Editing an antibody Fv against a DUF6922 protein

A lysine near the end of a helix, held between two antibody aspartates, was the most distinctive residue of this site on the DUF6922 domain-containing protein from the Microgenomates group. All structures and binding outcomes described here were predicted, and none was measured.

Target: MAKLPSFLKRYFWDVKFSNLDSKKRSTYIIERLLELGNINALHWVFKKYPQTTIKQIICQSPALSKKTANFWSLILDIPKNQIRCLQPDFQKIHKAIWPY

Starting Fv: VH: QVQLQESGPGLVAPSQSLSITCTVSGFSLTLFNINWVRQPPGKGLEWLGMIWSDGRTYYNSALKSRLSISKDNSKSQVFLKMNSLHTDDTARYYCARMLILIIQYWGQGTTVTVSS VL: DIVLTQSPASLSASVGETVTITCRASGNIDDDLAWYQQKQGKSPQLLVYYGGNLADGVPSRFSGSGSGTQYSLKINSLQPDDFGSYYCQHTYSTPYTFGGGTKLEIK

Structure prediction before any mutation:
């Protein structure tokens, strides 16, 4: 089980932190830390995962806020037309399926 | 598209000062750190220092007394100044963009020769 | 200051061979290590960052490995375009020093 370092615990209040696997839950972990992480958390993310993986998740994520997606577009030099949640016709999936 | 371009004096006399300008485009200096690196002819790379997105500076300890790095965010320019030049300061000088301890984008470099 | 000792200083090899270049740090650098390729007259180009992550567009025949104080760059099946100079650099603490370089030449 590929565990996360304990200093990241504060970002994962909605799950049992000791059960997070950095390989099996990589999308969830990357999304959360790109949205909320401080500089130390981001250093860990970019050390742990290849930039190609991180960019792919940014492009495909339905969960990133528009503010966060715009920021990482600038930082990682990703054209905005490749980012799903920045497209004019985008709707978040839990609005359509999970009204809470 | 990310670009960095160094512009310097070419030839400088010993004991004088060197000033090099790094002009950047395709990104904001408020988001990225800029590193300075030099390479003497036929020799390896030497890290000189950096300026952070927030303006803090860090220098190679061996050169710290002679170096100054500054920037103008509105002009997209970073400046390297080196005082009290010696002939062994002859090198190609590069600026490079860093994010989260990764340097991926380098300028083409500018050659400075220190000679009388 | 952390010193990076890079070896060998020069290396001759043939197209198709596999080569390994090493970088030893004088103290722990915790995978904050990058590898660069520099061709004659050109700027350095990033190959590997954080010890083992390939930069965008770098062929998979390049690989980085190691941890702590010992790091390696391996090039499988050398191509003509791979000849040039290679440098390691750490970013664990300032100054962000480079290794002395390895010149890879065609045999």
């Amino acid at each position: 089980m590929a565990k996360l370092p304990s200093f990241l615990k504060r970002y994962f209040w909605d799950v049992k932190f000791s059960n997070l696997d950095s390989k099996k839950r990589s999308t969830y972990i990357i999304e959360r830390l790109l949205e909320l992480g401080n500089i130390n958390a981001l250093h860990w993310v970019f050390k742990k995962y290849p930039q190609t993986t991180i960019k792919q998740i940014i492009c495909q994520s339905p969960a990133l806020s528009k503010k966060t997606a715009n920021f990482w577009s600038l930082i990682l030099d990703i054209p905005k037309n490749q980012i799903r949640c920045l497209q004019p016709d985008f709707q978040k999936i839990h609005k359509a399926i999970w009204p809470y | 598209q990310v670009q960095l371009q160094e512009s310097g004096p070419g030839l400088v006399a010993p004991s004088q000062s060197l000033s090099i300008t790094c002009t950047v485009s395709g990104f904001s200096l408020t988001l990225f750190n800029i590193n300075w690196v030099r390479q003497p002819p036929g020799k390896g790379l030497e890290w000189l220092g950096m300026i952070w997105s927030d303006g803090r500076t860090y220098y190679n300890s061996a050169l710290k007394s002679r170096l100054s790095i500054s920037k103008d965010n509105s002009k997209s320019q970073v400046f390297l100044k080196m005082n009290s030049l010696h002939t062994d300061d002859t090198a190609r000088y590069y600026c490079a963009r860093m994010l989260i301890l990764i340097i991926q984008y380098w300028g083409q470099g500018t050659t400075v020769t220190v000679s009388s | 200051d952390i010193v990076l000792t890079q070896s060998p200083a020069s290396l001759s090899a043939s197209v198709g061979e596999t080569v390994t270049i090493t970088c030893r740090a004088s103290g722990n650098i915790d995978d904050d290590l990058a590898w660069y390729q520099q061709k004659q007259g050109k700027s350095p180009q990033l190959l590997v960052y954080y010890g083992g992550n390939l930069a965008d567009g770098v062929p998979s025949r390049f690989s980085g490995s190691g941890s702590g104080t010992q790091y390696s760059l391996k090039i499988n099946s050398l191509q003509p375009d791979d000849f040039g100079s290679y440098y390691c650099q750490h970013t664990y603490s300032t100054p962000y020093t480079f290794g002395g370089g390895t010149k890879l030449e065609i045999k």

Numbering is sequential along each chain. Antibody residues are marked VH or VL, and unmarked residues belong to the target. The lysine, Lys47, formed salt bridges with VL Asp30 and VL Asp32. Beside it, His43 and Phe46 met CDR-H3 and CDR-L2, while VH also covered Ile75 on another helix and Asp77 in the following loop. Each step began from the best design so far, the parent.

Step 1, VH Q104H with VL Y49I, was predicted to impair binding. VH Gln104 had only grazed Gln51, but the framework residue VL Tyr49 had rested against it and hydrogen-bonded to its backbone. Isoleucine cannot make that bond, a plausible cost, although the variant could not be placed reliably.

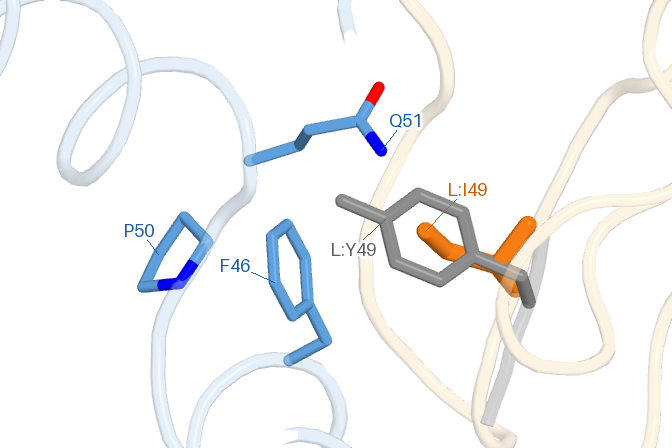
VL Y49I is shown with the old side chain gray, the new one orange, and target Phe46, Pro50 and Gln51 blue. These views use one predicted model apiece and draw its polar contacts as dashes; the text counts only contacts that most of the models share.

In step 2, VH F32Q/I100T came out far behind in the prediction. VH Phe32 had covered Ile75, and VH Ile100 had lain against His43 and Phe46. No dependable binding mode emerged, perhaps because two hydrophobic contacts became more polar at once.

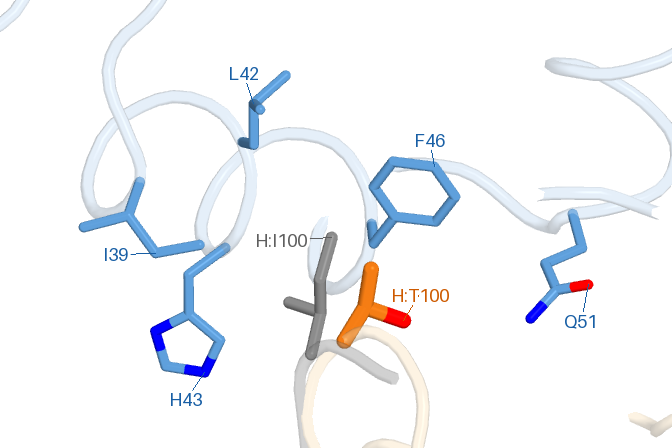
VH I100T is overlaid on the parent's pose near His43 and Phe46.

Step 3, VH L31K/F32Y, was predicted to weaken binding greatly. Both original CDR-H1 side chains had touched Ile75. A charge and a hydroxyl may suit that nonpolar patch poorly, but their positions were uncertain.

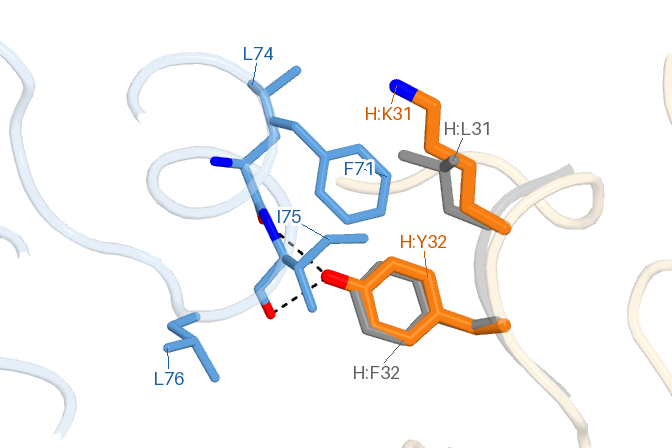
VH L31K/F32Y is shown with Phe71, Leu74, Ile75 and Leu76.

With VH Y105T and VL D56L in step 4, predicted binding was sharply reduced. VH Tyr105 had hydrogen-bonded to Asp77, and VL Asp56 had paired with Lys55. The new contacts were unclear, but threonine is probably too short for the first interaction, and leucine lacks the charge for the second.

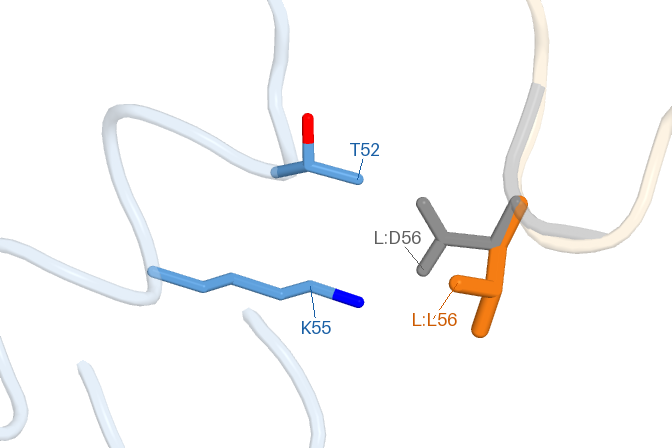
VL D56L is overlaid on the parent's pose beside Thr52 and Lys55.

Step 5, VH L101Y/Q104E, was predicted to be strongly deleterious. VH Leu101 had leaned on His43, while VH Gln104 lay at the edge of Gln51. Without a trustworthy model of the complex, the effects of added bulk and added charge could not be separated.

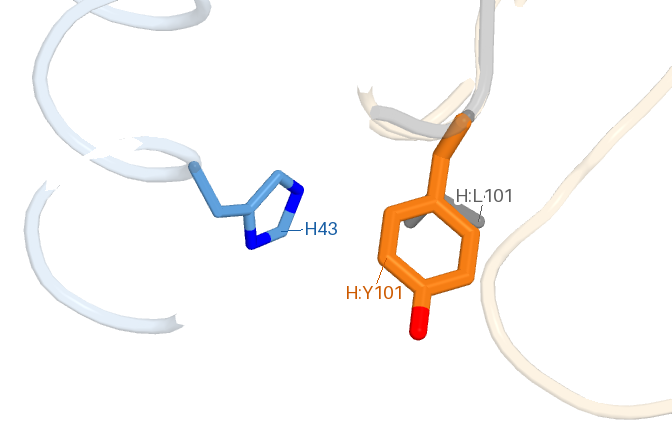
VH L101Y is overlaid on the parent's pose next to His43.

In step 6, VL D32F/N53Y was predicted to impair binding severely. VL Asp32 had engaged both His43 and Lys47, and VL Asn53 had hydrogen-bonded to the Lys47 backbone. The new rings could not be located with confidence, but phenylalanine can replace neither of the aspartate's polar interactions.

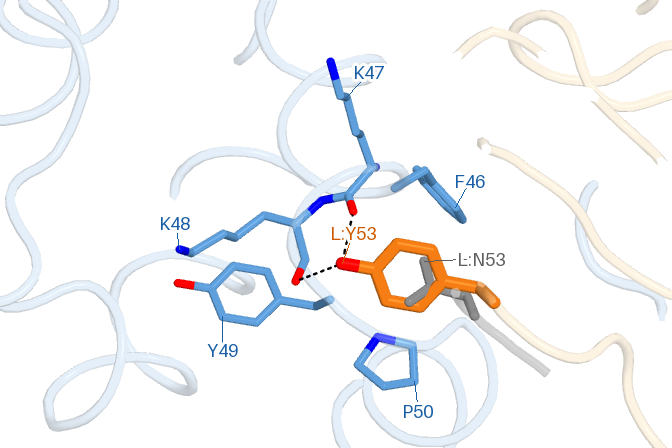
VL N53Y is shown with the target stretch from Phe46 to Pro50.

Step 7 combined VH I100D with VL Y50Q and fell far behind in the prediction. Both original residues had covered His43 and Phe46, with VL Tyr50 also lying along Lys47. The docking became uncertain, possibly because polar replacements make a poor cover for a phenyl ring.

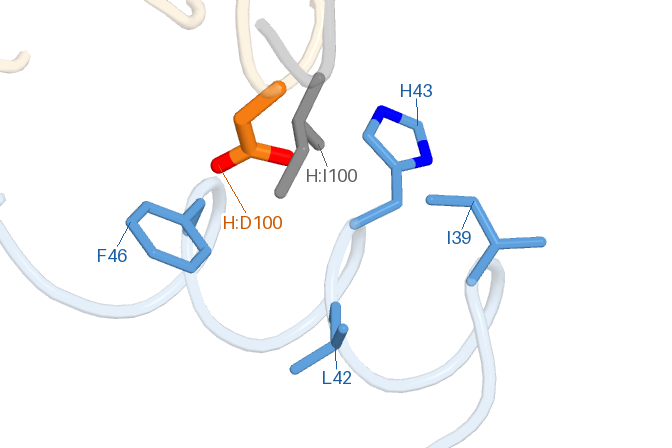
VH I100D is overlaid on the parent's pose among Ile39, Leu42, His43 and Phe46.

For VH I100N/I102N, step 8, predicted binding was much reduced. VH Ile102 had merely brushed Gln51, so losing the VH Ile100 packing seems the likelier cause. Two asparagines could also have reshaped CDR-H3, and the model was too uncertain to decide.

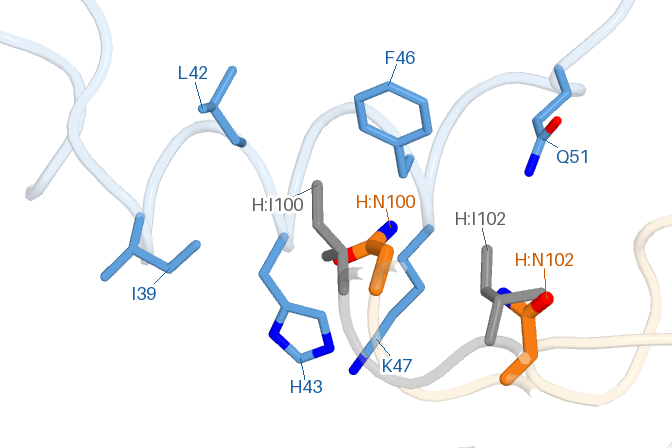
VH I100N/I102N is overlaid on the parent's pose near His43, Phe46 and Gln51.

Step 9, VH F32Y with VL Y50W, was predicted to weaken binding markedly. Both positions stayed aromatic, yet no convincing arrangement resulted. There may have been little room for a hydroxyl near Ile75, or for a larger ring against His43, Phe46 and Lys47. The starting Fv remained the parent.

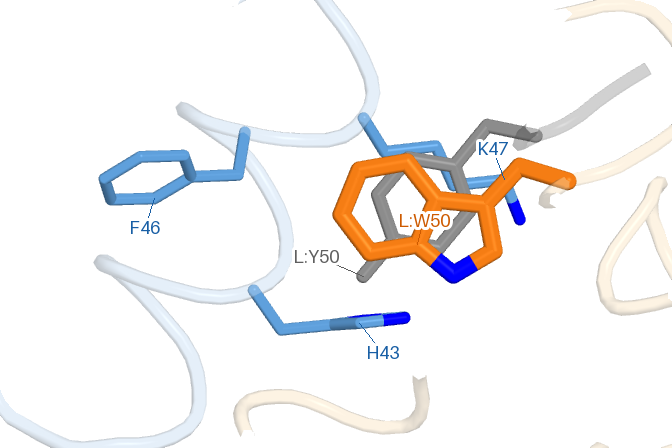
VL Y50W is shown with His43, Phe46 and Lys47.

Step 10, VH Y105R with VL N53H, was predicted to improve binding. VH Arg105 replaced a hydrogen bond to Asp77 with a salt bridge, joining VH Arg97 at that carboxylate. VL His53 kept the asparagine's bond to the Lys47 backbone and added packing against target Tyr49 and Pro50. VH Leu31 also gained contact with Leu74. Either edit could have helped, since each built on an existing interaction, and both were carried forward.

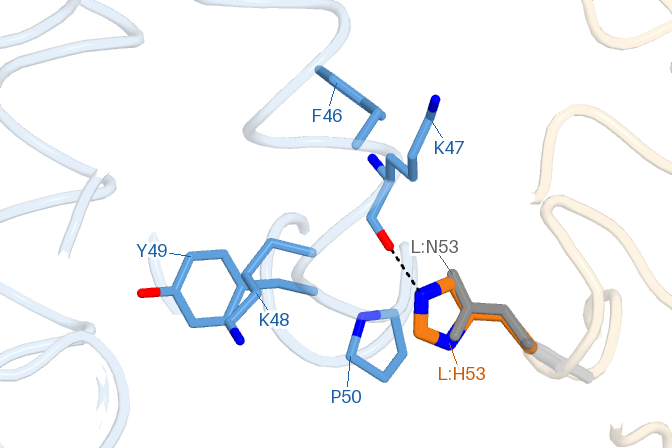
VL N53H is shown with target Lys47, Tyr49 and Pro50.

In step 11, VL D32N/Y49F came out far behind the new parent in the prediction. Asparagine removed the charge that had paired with Lys47, and phenylalanine removed the hydroxyl suited to bonding with the Gln51 backbone. The geometry was unresolved, but with shapes so nearly conserved, at least one of those polar groups probably mattered.

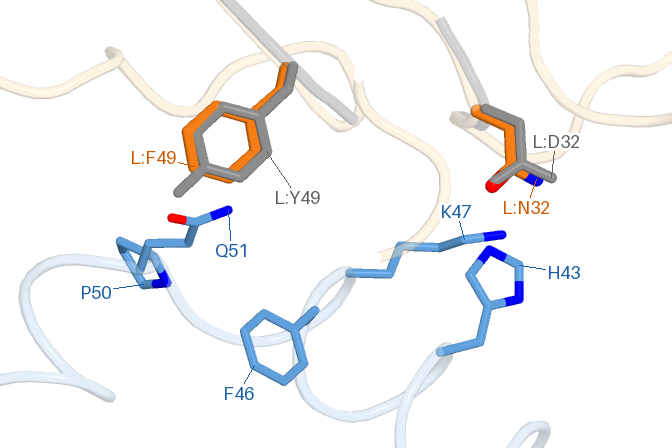
VL D32N/Y49F is overlaid on the parent's pose near His43, Lys47 and Gln51.

Step 12, VH L99V with VL D56E, was predicted to strengthen binding. VL Glu56 preserved the Lys55 salt bridge and, one methylene longer, also lay against Thr52 and Lys55. VH Val99 only skimmed Ile75 and Leu76, where leucine had packed against Ile75. The glutamate's reach is an appealing explanation, though neither edit was tested alone. This variant became the parent.

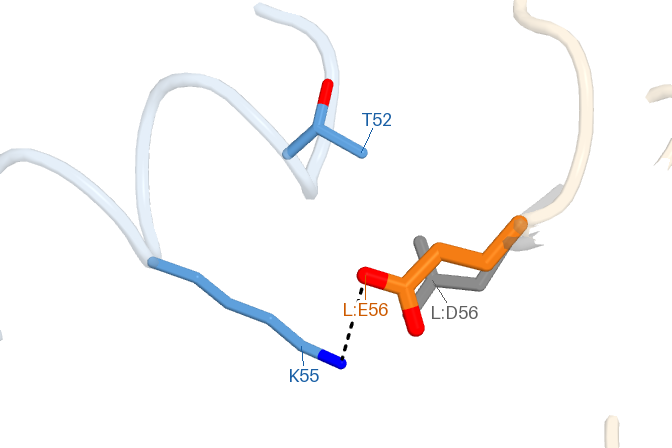
VL D56E is shown with Thr52 and Lys55.

With VH I100L and VL Y50W in step 13, predicted binding dropped steeply. Both edits altered the surface covering His43 and Phe46, and the Fv found no well-defined position. Since both replacements are hydrophobic, shape probably mattered here. Tryptophan had now fared badly twice, though never alone.

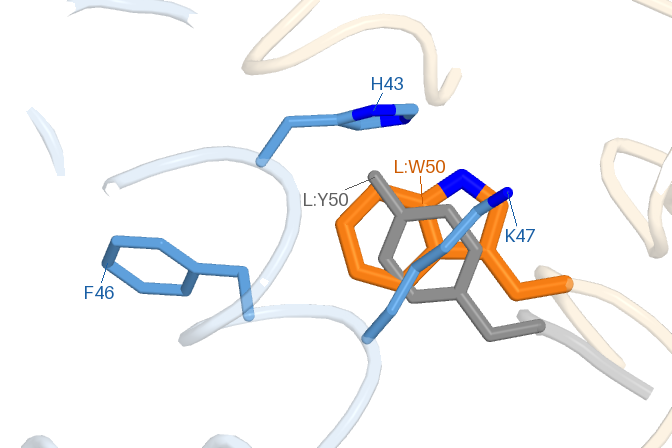
VL Y50W is shown beside His43, Phe46 and Lys47.

Step 14, VH M98E with VL Y50F, was predicted to be neutral, and the parent was kept. VL Phe50 touched the same residues as the tyrosine, suggesting that the ring mattered more than its hydroxyl. Neither side chain at VH position 98 engaged the target consistently. Contacts of VH Ile100 with His43 and of VL His53 with target Tyr49 were lost without evident net cost.

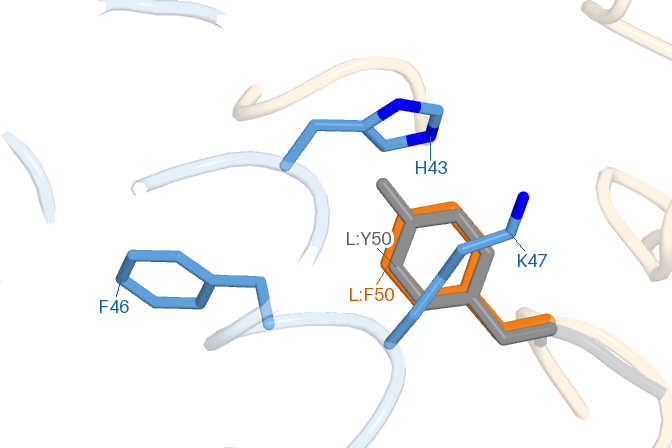
VL Y50F is shown with His43, Phe46 and Lys47.

In step 15, VH L31S/I100Y was predicted to be highly deleterious. VH Ser31 gave up the Leu74 contact and scarcely reached Ile75. VH Tyr100 kept Phe46 but traded His43 for Leu42 and Trp72, while VL Asp32 lost its hydrogen bond to His43. The new packing apparently did not repay those losses.

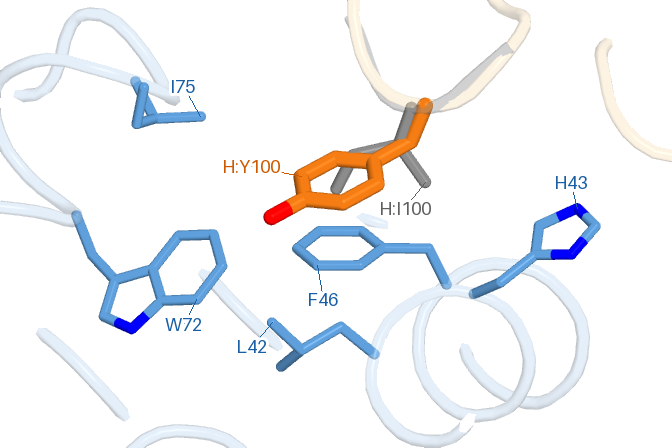
VH I100Y is shown with Leu42, His43, Phe46 and Trp72.

Step 16, VH I100K with VL Y49L, was predicted to impair binding heavily. It put a charge at the position facing Phe46 and removed the tyrosine that bonded to the Gln51 backbone. Either could explain the result, and the variant's own contacts could not be assigned.

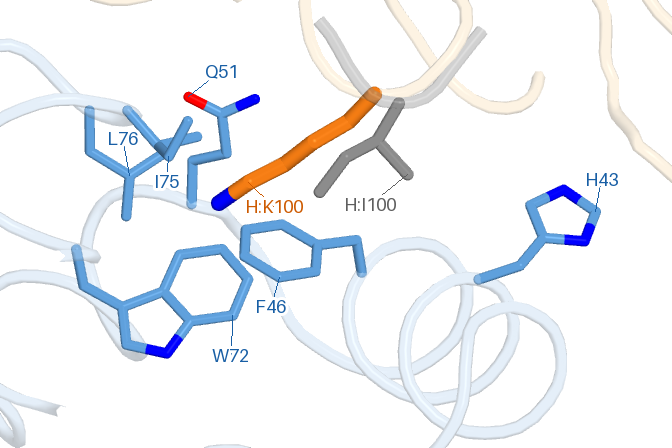
VH I100K is overlaid on the parent's pose near His43, Phe46 and Trp72.

After VH L31M/L101Y in step 17, predicted binding was essentially unchanged. VH Met31 extended the Leu74 contact to Phe71 and Ile75, VH Tyr101 kept His43 and added Ile39, and VH Ile100 gained Leu42. The contacts do not explain why this brought no benefit, and the parent stood. Tolerance of the tyrosine here casts some suspicion on VH Q104E in step 5.

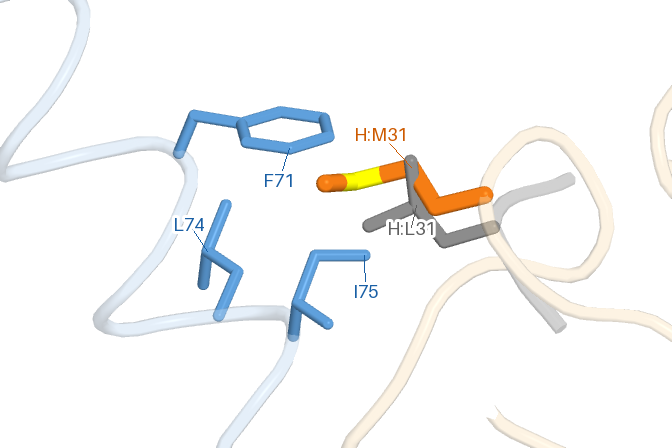
VH L31M is shown with Phe71, Leu74 and Ile75.

Step 18, VH L31E/Q104L, came out far behind in the prediction. VH Glu31 hardly met Leu74, as might be expected of a carboxylate beside a nonpolar patch. In this parent VH Gln104 hydrogen-bonded to Gln51, whereas leucine made no lasting contact. The salt bridge from VH Arg105 to Asp77 also disappeared, so the cost may have spread beyond the edited positions.

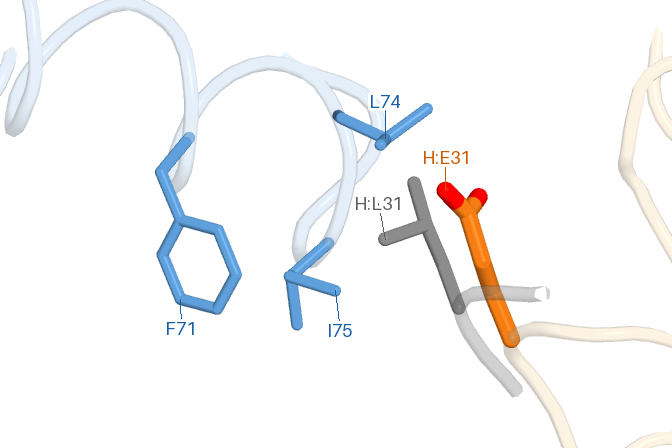
VH L31E is shown with Phe71, Leu74 and Ile75.

The best design was the parent from step 12, carrying VH L99V/Y105R and VL N53H/D56E. It came out far ahead of the starting Fv in the prediction, with an interface modelled at moderate confidence.

Final Fv: VH: QVQLQESGPGLVAPSQSLSITCTVSGFSLTLFNINWVRQPPGKGLEWLGMIWSDGRTYYNSALKSRLSISKDNSKSQVFLKMNSLHTDDTARYYCARMVILIIQRWGQGTTVTVSS VL: DIVLTQSPASLSASVGETVTITCRASGNIDDDLAWYQQKQGKSPQLLVYYGGHLAEGVPSRFSGSGSGTQYSLKINSLQPDDFGSYYCQHTYSTPYTFGGGTKLEIK

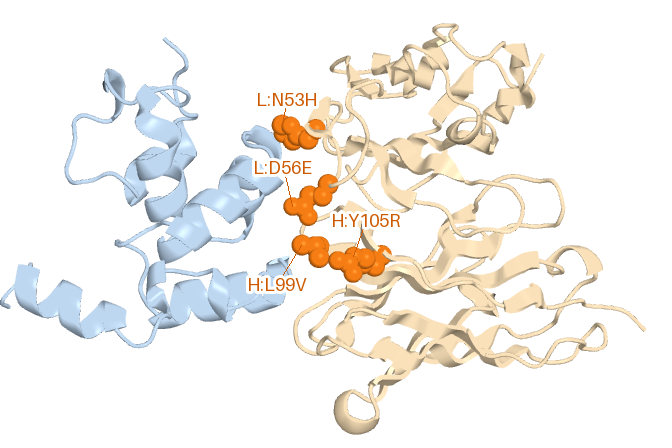
The final complex is shown with the target pale blue, the Fv pale orange and the side chains that differ from the start as orange spheres.

Against this target, the predictions favored a closely fitted hydrophobic centre: isoleucine at VH 100 and tyrosine or phenylalanine at VL 50 over His43 and Phe46, with leucine or tyrosine alongside at VH 101. Over Leu74 and Ile75, they favored leucine or methionine at VH 31 and phenylalanine at VH 32.

Around that centre, they favored complementary charges: VL Asp30 and VL Asp32 for Lys47, VL Glu56 for Lys55, and VH Arg97 and VH Arg105 for Asp77. Hydrogen bonds completed the rim, from VL Tyr49 and VH Gln104 to Gln51 and from VL His53 to the Lys47 backbone.

Because the edits came in pairs, the warnings are inferences. The predictions argued against replacing VH Ile100, enlarging the ring at VL 50, putting polar side chains on the nonpolar patches, or stripping charges and hydrogen-bonding groups from the rim. They favored rim edits that kept an existing polar interaction and added a matching charge or nearby packing.